Scientist: What is the target, and where does the binder sit?

Colleague: It is a Toprim domain-containing protein from a Candidatus Woesearchaeota archaeon, possibly just one domain. A nanobody covers a loop and the helical surface beside it.

Scientist: These are the sequences, numbered sequentially along each chain rather than by an antibody scheme.

Target: MHHQDYELLLSFLEKIKEEKTLIIVEGKKDKRALELRGIDINQIVLLGKPLFLVVEEIVQKIDEEHLPKRVVLLTDLDVEGRKLYSTLCQDLNTHGIQINNELRNFLSKNTKLKQIEGLTSYLSTLQH

Starting nanobody: EVQLVESGGGLVQAGGSLRLSCVASGINLEDSEIAWYRQPPGNERDWVATIFVERKYYADSVKGRFTVSRDNAKNTLYLQMNSLEPEDTATYYCWDYSRRIWGQGTLVTVSS

In silico complex, binder last:
Amino acid sequence: MHHQDYELLLSFLEKIKEEKTLIIVEGKKDKRALELRGIDINQIVLLGKPLFLVVEEIVQKIDEEHLPKRVVLLTDLDVEGRKLYSTLCQDLNTHGIQINNELRNFLSKNTKLKQIEGLTSYLSTLQH
Amino acid sequence: EVQLVESGGGLVQAGGSLRLSCVASGINLEDSEIAWYRQPPGNERDWVATIFVERKYYADSVKGRFTVSRDNAKNTLYLQMNSLEPEDTATYYCWDYSRRIWGQGTLVTVSS
């Protein structure tokens, strides 16, 4: 049991919630897991559509809701997820939107879930 | 230099089928978000379908009739169009999202 890792993960999520940072996830299960942890549904963007539409949604939300020009991007850590990450990062940077990598890096270093899909599975294991 | 070249357009009767090709050079389609768009005569370009890695997305007007696919060895994107309707008449373009690059287009005419 890694109490420090659990507390650090919760601190990342609390910071996201308090700062109203947009968080981009791949699937509905990941969105559900974040909602259950208190993240506002308006802060969560799904990758279940063409990336140009994902970027349009992010830009529009930041502008309309006066959110920070900073997002957290949680793609899967496999080869496809890295391609999604790289493509989104390039386009978001052209709009002056920065990627906060702290949570993504934490997950990559502190879990054996790099090859297992989804934030949902990881978050479920931490409830214990 | 990046180029996208469409081909396979032509005249087809309603209910018919066509397969369009988009051959890319200067980019690797396997790593790209590539889309098909179409421009009906006198109208704006409309999104048709997108492929990125193994993910495929379709506009509602073409779901169930059109299929996008990619041959990585040939660096070629395909659009299989079945059950064509006169409203599908348009110039069809492929589009590279990251570089904002269009092909030259290929004309599809669907006669009643």
């Amino acid at each position: 049991m890694h109490h420090q890792d659990y507390e650090l993960l919760l601190s990342f999520l609390e910071k996201i919630k308090e700062e109203k940072t947009l968080i981009i996830v791949e699937g509905k299960k990941d969105k559900r897991a974040l909602e259950l942890r208190g993240i506002d549904i308006n802060q969560i963007v799904l990758l279940g559509k063409p990336l140009f539409l994902v970027v349009e949604e992010i830009v529009q939300k930041i502008d309309e809701e006066h959110l920070p020009k900073r997002v957290v991007l949680l793609t899967d850590l496999d080869v496809e997820g890295r391609k999604l990450y790289s493509t989104l990062c390039q386009d978001l940077n052209t709009h002056g939107i920065q990627i906060n990598n702290e949570l993504r890096n934490f997950l990559s270093k502190n879990t054996k879930l790099k090859q297992i899909e989804g934030l949902t599975s990881y978050l479920s294991t931490l409830q214990h | 230099e990046v180029q996208l070249v469409e081909s396979g357009g032509g005249l087809v009767q309603a209910g018919g089928s066509l397969r369009l090709s988009c051959v890319a050079s200067g980019i690797n389609l396997e790593d790209s978000e590539i889309a098909w768009y179409r421009q009906p005569p006198g109208n704006e370009r409309d999104w048709v379908a997108t492929i990125f890695v193994e993910r495929k997305y379709y506009a509602d007007s073409v779901k169930g009739r059109f299929t996008v696919s990619r041959d990585n060895a040939k660096n070629t994107l395909y659009l299989q169009m079945n059950s064509l309707e006169p409203e599908d008449t348009a110039t069809y373009y492929c589009w590279d999202y990251s570089r904002r690059i269009w092909g030259q287009g290929t004309l599809v005419t669907v006669s009643s």

What is the site like?

Colleague: The target's loop runs from Leu47 to Pro50. Its helices offer hydrophobic Leu51, Phe52, Val55 and Leu84, polar Thr87 and Gln90, and charged Glu80, Lys83 and Asp91. All structures, and all verdicts on binding, are computed rather than measured. Each round is compared with the baseline, the best design so far.

Scientist: The first round gives the binder phenylalanine in place of Glu33, lysine in place of Thr50 and leucine in place of Tyr97. What happens?

Colleague: Predicted binding is reduced. In the baseline, Glu33 hydrogen-bonds to the target's backbone at Leu51 and Phe52, Thr50 rests against its Pro50, and Tyr97 hydrogen-bonds to its Asp91. The variant has no reliable placement, and no change can be singled out.

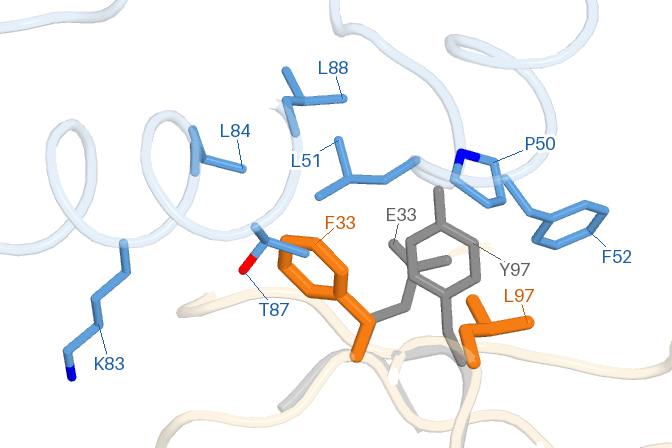
Phenylalanine in place of Glu33 and leucine in place of Tyr97, overlaid on the earlier pose near target Pro50, Leu51 and Phe52, with old side chains gray, new ones orange and target residues blue. The close-ups each come from a single predicted structure, whose polar contacts are dashed; the text counts only contacts that most of the models share.

Scientist: What about methionine in place of the binder's Phe52, phenylalanine in place of Tyr97 and threonine in place of Arg100?

Colleague: That is expected to reduce affinity, and the pose is uncertain. The binder's Phe52 normally lies against target Leu51, Lys83, Leu84 and Thr87. The variant gives up that ring, along with the hydroxyl and positive charge that engage target Asp91.

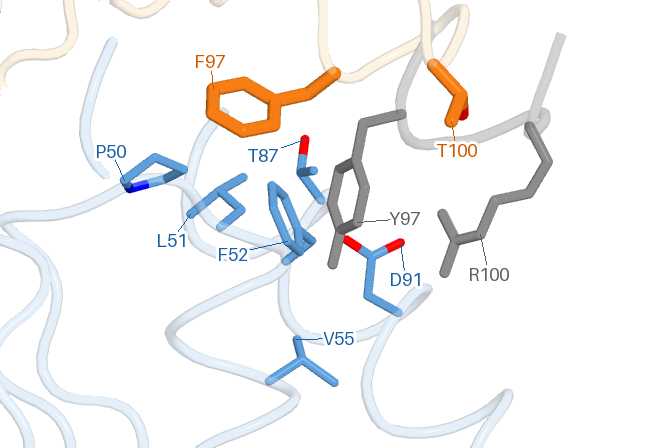
Phenylalanine in place of Tyr97 and threonine in place of Arg100, with target Leu51, Phe52 and Asp91.

Scientist: And valine in place of the binder's Phe52, leucine in place of Arg55 and asparagine in place of Ser98?

Colleague: This is expected to be a weaker binder. Baseline Arg55 forms a salt bridge with target Glu26, while Ser98 only grazes target Thr87. Losing the charge or shrinking the ring could matter, but no dependable structure emerges to show which.

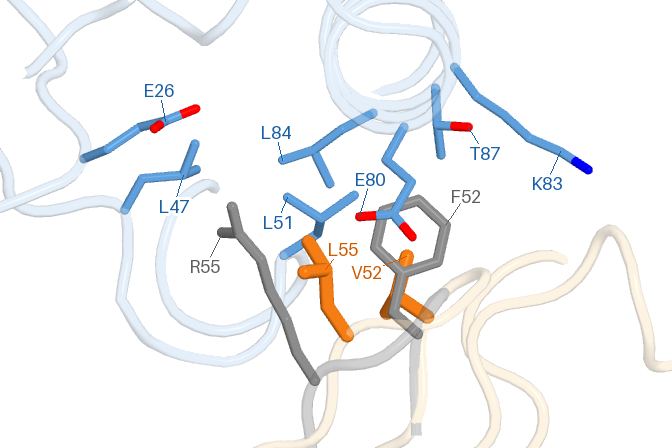
Valine in place of binder Phe52 and leucine in place of Arg55, with target Glu26, Leu51 and Leu84.

Scientist: How does serine in place of Arg100 fare alone?

Colleague: It is predicted to impair binding, and leaves the pose unresolved. Serine is short and uncharged, so the likely cost is arginine's salt bridge with target Asp91.

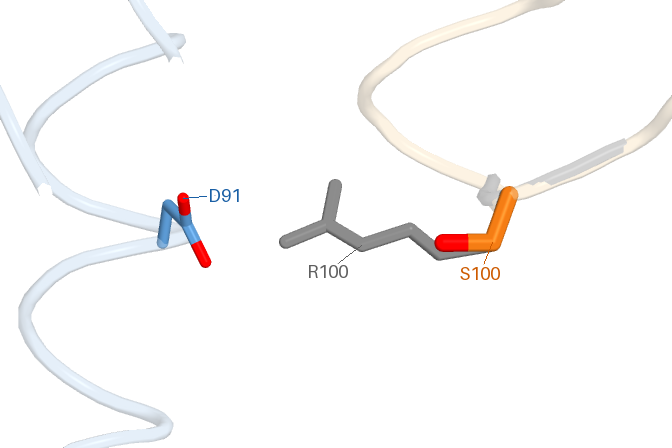
Serine in place of Arg100, overlaid on the earlier pose beside target Asp91.

Scientist: Suppose we have arginine in place of Glu30, asparagine in place of the binder's Phe52 and phenylalanine in place of Tyr97?

Colleague: The set is predicted to be deleterious, with no trustworthy pose. Glu30 only brushes target Lys83. The other changes remove aromatic packing and the hydroxyl that bonds to target Asp91, so several causes are possible. The starting design remains the baseline.

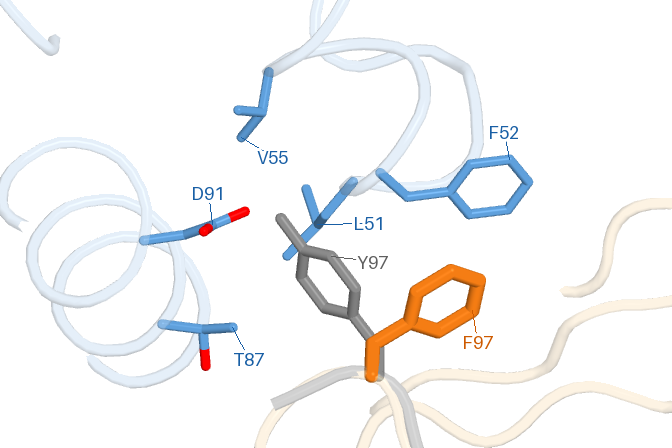
Phenylalanine in place of Tyr97, overlaid on the earlier pose near target Leu51, Phe52 and Asp91.

Scientist: What of tyrosine in place of the binder's Phe52, isoleucine in place of Val53 and leucine in place of Ser98?

Colleague: They are expected to enhance affinity greatly, and become the baseline. Tyr52 stays against target Leu51 and Leu84 while hydrogen-bonding to Thr87 and the Lys83 backbone. Ile53 adds target Leu84 to valine's contacts with Glu80 and Lys83. Leu98 packs against target Thr87, which serine hardly reached, and the binder's framework Tyr37 meets target Phe52. Fuller packing may help, but this round cannot divide the credit.

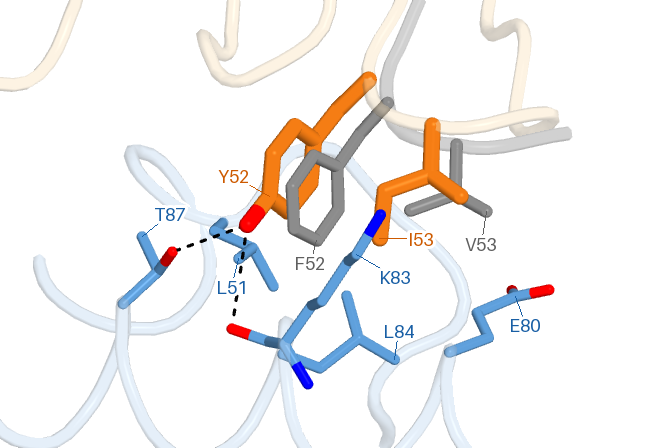
Tyrosine in place of binder Phe52 and isoleucine in place of Val53, with target Leu51, Lys83, Leu84 and Thr87.

Scientist: And going back to phenylalanine in place of Tyr52?

Colleague: Predicted binding is improved, so this is the new baseline. The hydroxyl's bonds disappear, and the ring packs against target Leu51, Lys83 and Leu84. Tyr97 gains contact with target Thr87, and Leu98 with Asp91, although Tyr37's contact and a salt bridge from Arg55 to target Glu80 are lost. The previous gain evidently does not require tyrosine, and a plain ring seems to suit this largely hydrophobic patch better.

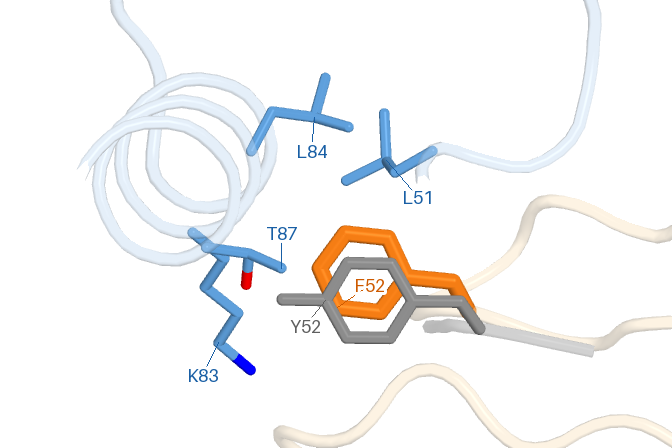
Phenylalanine in place of Tyr52, with target Leu51, Lys83, Leu84 and Thr87.

Scientist: What does tyrosine in place of Arg100 do?

Colleague: It is expected to reduce affinity. The salt bridge to target Asp91 gives way to a glancing contact. As with serine, the missing charge is a plausible cause.

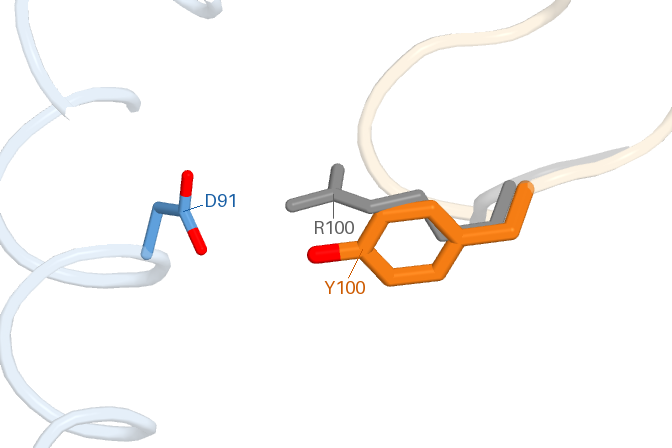
Tyrosine in place of Arg100, with target Asp91.

Scientist: And glutamine in place of Thr50?

Colleague: Predicted binding is sharply reduced. Threonine sits against target Pro50, whereas the variant cannot be placed with confidence. A longer side chain may not fit there.

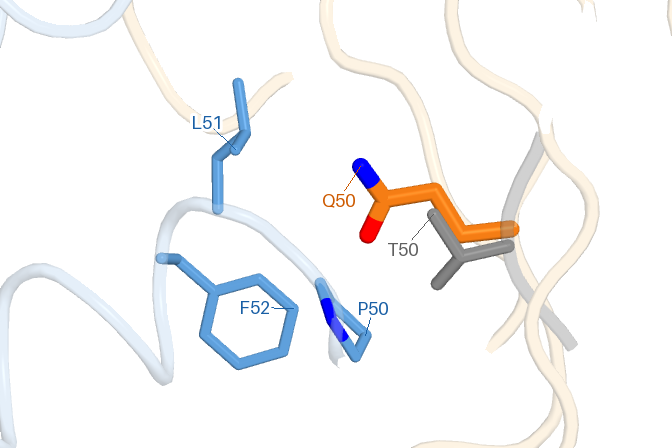
Glutamine in place of Thr50, with target Pro50, Leu51 and Phe52.

Scientist: How about tyrosine in place of the binder's Phe52, with phenylalanine in place of both Arg55 and Leu98?

Colleague: That is expected to be a much weaker binder, without a settled pose. Arg55's charge no longer pairs with target Glu26, and a bulky ring replaces the leucine lying against target Thr87, Gln90 and Asp91. Tyrosine was accommodated earlier, so the phenylalanines are the likelier causes.

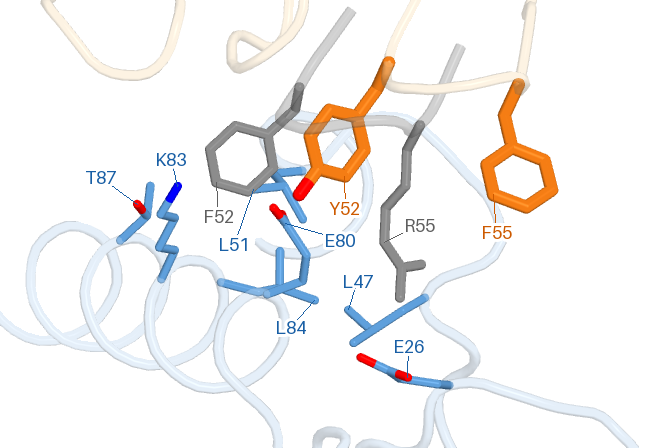
Tyrosine in place of binder Phe52 and phenylalanine in place of Arg55, with target Glu26, Leu51 and Leu84.

Scientist: What follows from serine in place of Glu54?

Colleague: It is predicted to be about neutral, so the baseline stays. Glutamate barely reaches target Glu80, while serine hydrogen-bonds to it through both side chain and backbone. New hydrogen bonds need not bring a net gain, perhaps because they replace bonds to water.

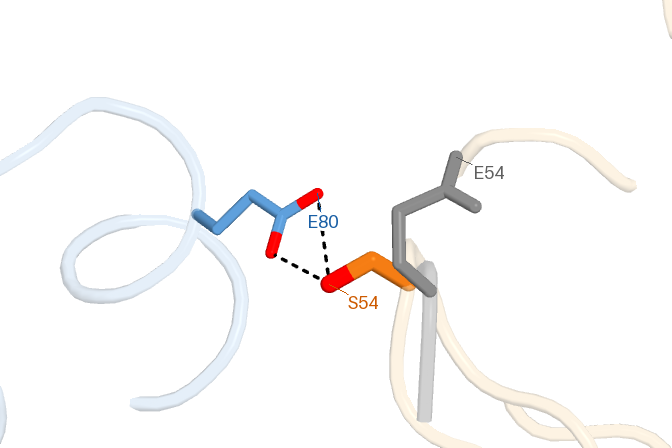
Serine in place of Glu54, with target Glu80.

Scientist: And methionine in place of Ile53?

Colleague: Predicted binding is essentially unchanged, and isoleucine stays. Both pack against target Glu80 and Lys83. Arg55 gains a salt bridge to target Glu80, while Leu98 loses touch with Asp91. The position seems tolerant of different hydrophobic shapes.

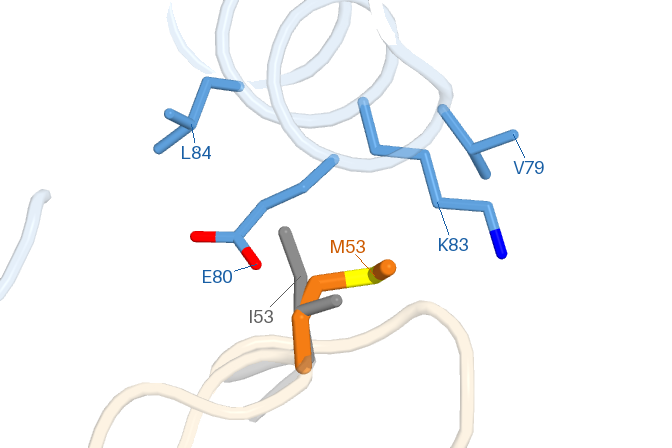
Methionine in place of Ile53, with target Glu80, Lys83 and Leu84.

Scientist: What about valine in place of Ile53, serine in place of Glu54 and phenylalanine in place of Tyr57?

Colleague: Together they are predicted to be beneficial, and all are carried forward. Val53 keeps the contacts with target Glu80 and Lys83, and Ser54 hydrogen-bonds to Glu80. Phe57 still covers target Gly48, Lys49 and Pro50, but lacks tyrosine's bond to the Leu47 backbone. Arg55 leaves target Glu26 and bonds to the backbone of Leu47 and Lys49. That rearrangement may help. Serine alone was neutral, so the gain probably involves the other changes or the combination.

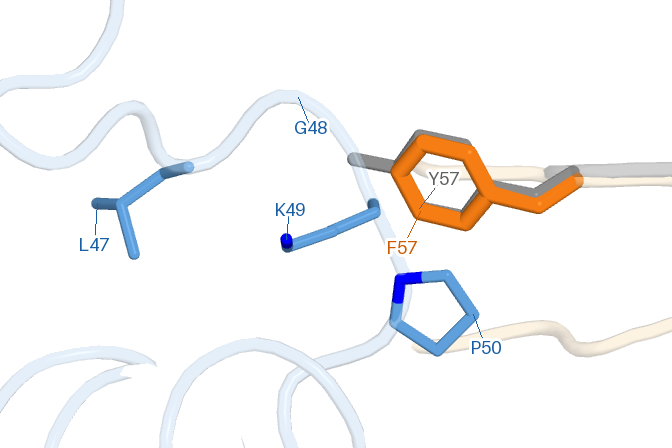
Phenylalanine in place of Tyr57, with target Leu47, Gly48, Lys49 and Pro50.

Scientist: Take phenylalanine in place of Glu33, alanine in place of Ser54 and arginine in place of Tyr97. What then?

Colleague: This is predicted to impair binding severely, and yields no convincing pose. Phenylalanine and alanine cannot make the side-chain hydrogen bonds of the residues they replace. Arginine might pair with target Asp91, but lacks the ring Tyr97 sets against target Leu51, Phe52 and Thr87. Any of these could contribute.

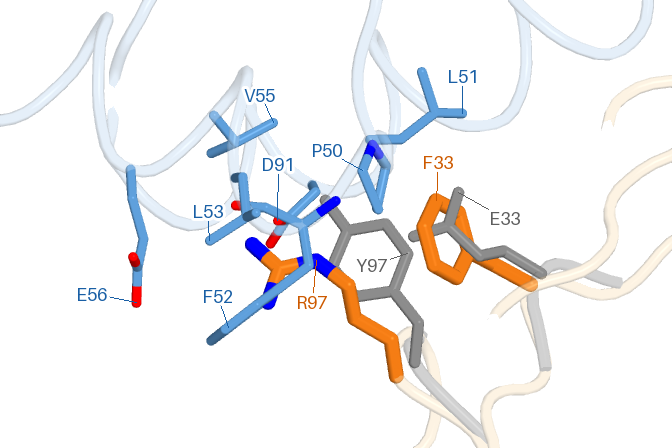
Arginine in place of Tyr97 and phenylalanine in place of Glu33, overlaid on the earlier pose near target Leu51, Phe52 and Asp91.

Scientist: And isoleucine in place of Arg55, valine in place of Tyr97 and alanine in place of Leu98?

Colleague: Predicted binding is greatly reduced, and the placement is unclear. All three side chains shrink, presumably sacrificing Arg55's bonds to the target loop, Tyr97's bond to target Asp91 and Leu98's packing against target Thr87 and Gln90.

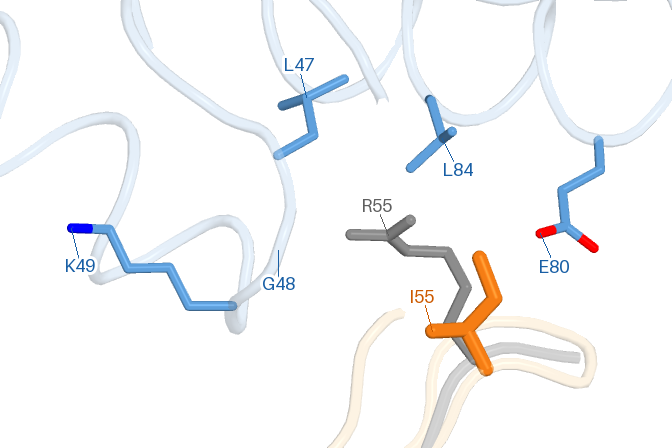
Isoleucine in place of Arg55, overlaid on the earlier pose near target Leu47, Lys49 and Leu84.

Scientist: How does phenylalanine in place of Arg100 do?

Colleague: It is predicted to be deleterious. The salt bridge to target Asp91 goes and the ring finds no lasting partner, although the binder's Trp47 gains contact with target Phe52. Serine, tyrosine and phenylalanine all point to charge mattering here.

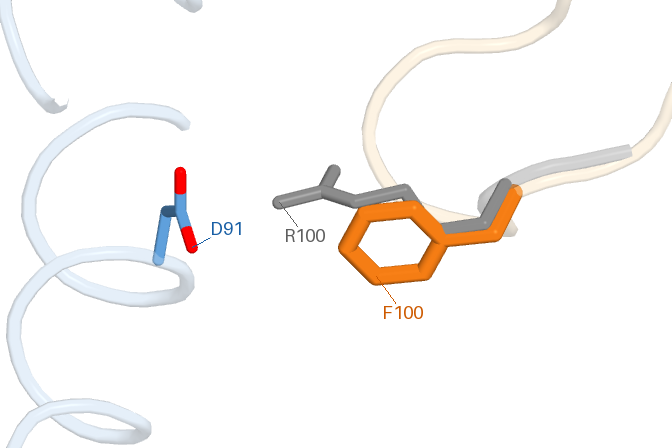
Phenylalanine in place of Arg100, with target Asp91.

Scientist: And leucine in place of Glu33?

Colleague: It is expected to reduce affinity substantially, and no reliable pose is found. Glutamate packs against target Pro50 and Leu51 while hydrogen-bonding to the backbone of Leu51 and Phe52. Leucine could offer packing but not those bonds, which suggests they are important.

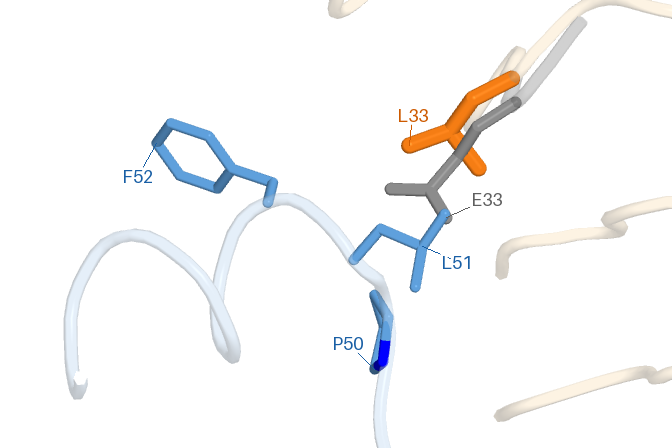
Leucine in place of Glu33, overlaid on the earlier pose near target Pro50, Leu51 and Phe52.

Scientist: Which design is best overall?

Colleague: The one from round thirteen, expected to be a much stronger binder than the start, with a confidently modelled interface. Its net changes are serine in place of Glu54, phenylalanine in place of Tyr57 and leucine in place of Ser98.

Final nanobody: EVQLVESGGGLVQAGGSLRLSCVASGINLEDSEIAWYRQPPGNERDWVATIFVSRKFYADSVKGRFTVSRDNAKNTLYLQMNSLEPEDTATYYCWDYLRRIWGQGTLVTVSS

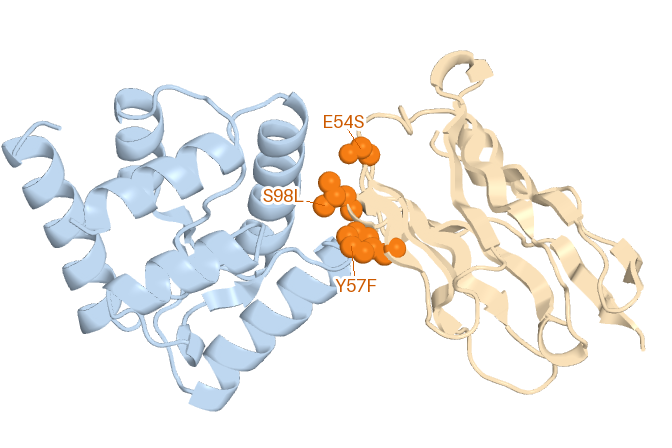
The final complex, with the target pale blue, the binder pale orange and side chains that differ from the start as orange spheres.

Scientist: So what does this target want from a binder?

Colleague: The predictions favor hydrophobic packing held by a few polar anchors. Single changes support four binder residues: Glu33 bonding to the target backbone, compact Thr50 against target Pro50, Phe52 against target Leu51, Lys83 and Leu84, and positive Arg100 paired with target Asp91.

Grouped changes suggest keeping the binder's Tyr97 for its ring and its bond to target Asp91, Leu98 against target Thr87 and Gln90, and Arg55 and Phe57 along the target loop. Binder position 53 accepts several hydrophobic residues, and 54 takes glutamate or serine. The predictions argue against a hydrophobic residue at binder position 33, a long side chain at 50, loss of the ring or an added hydroxyl at 52, and an uncharged residue at 100.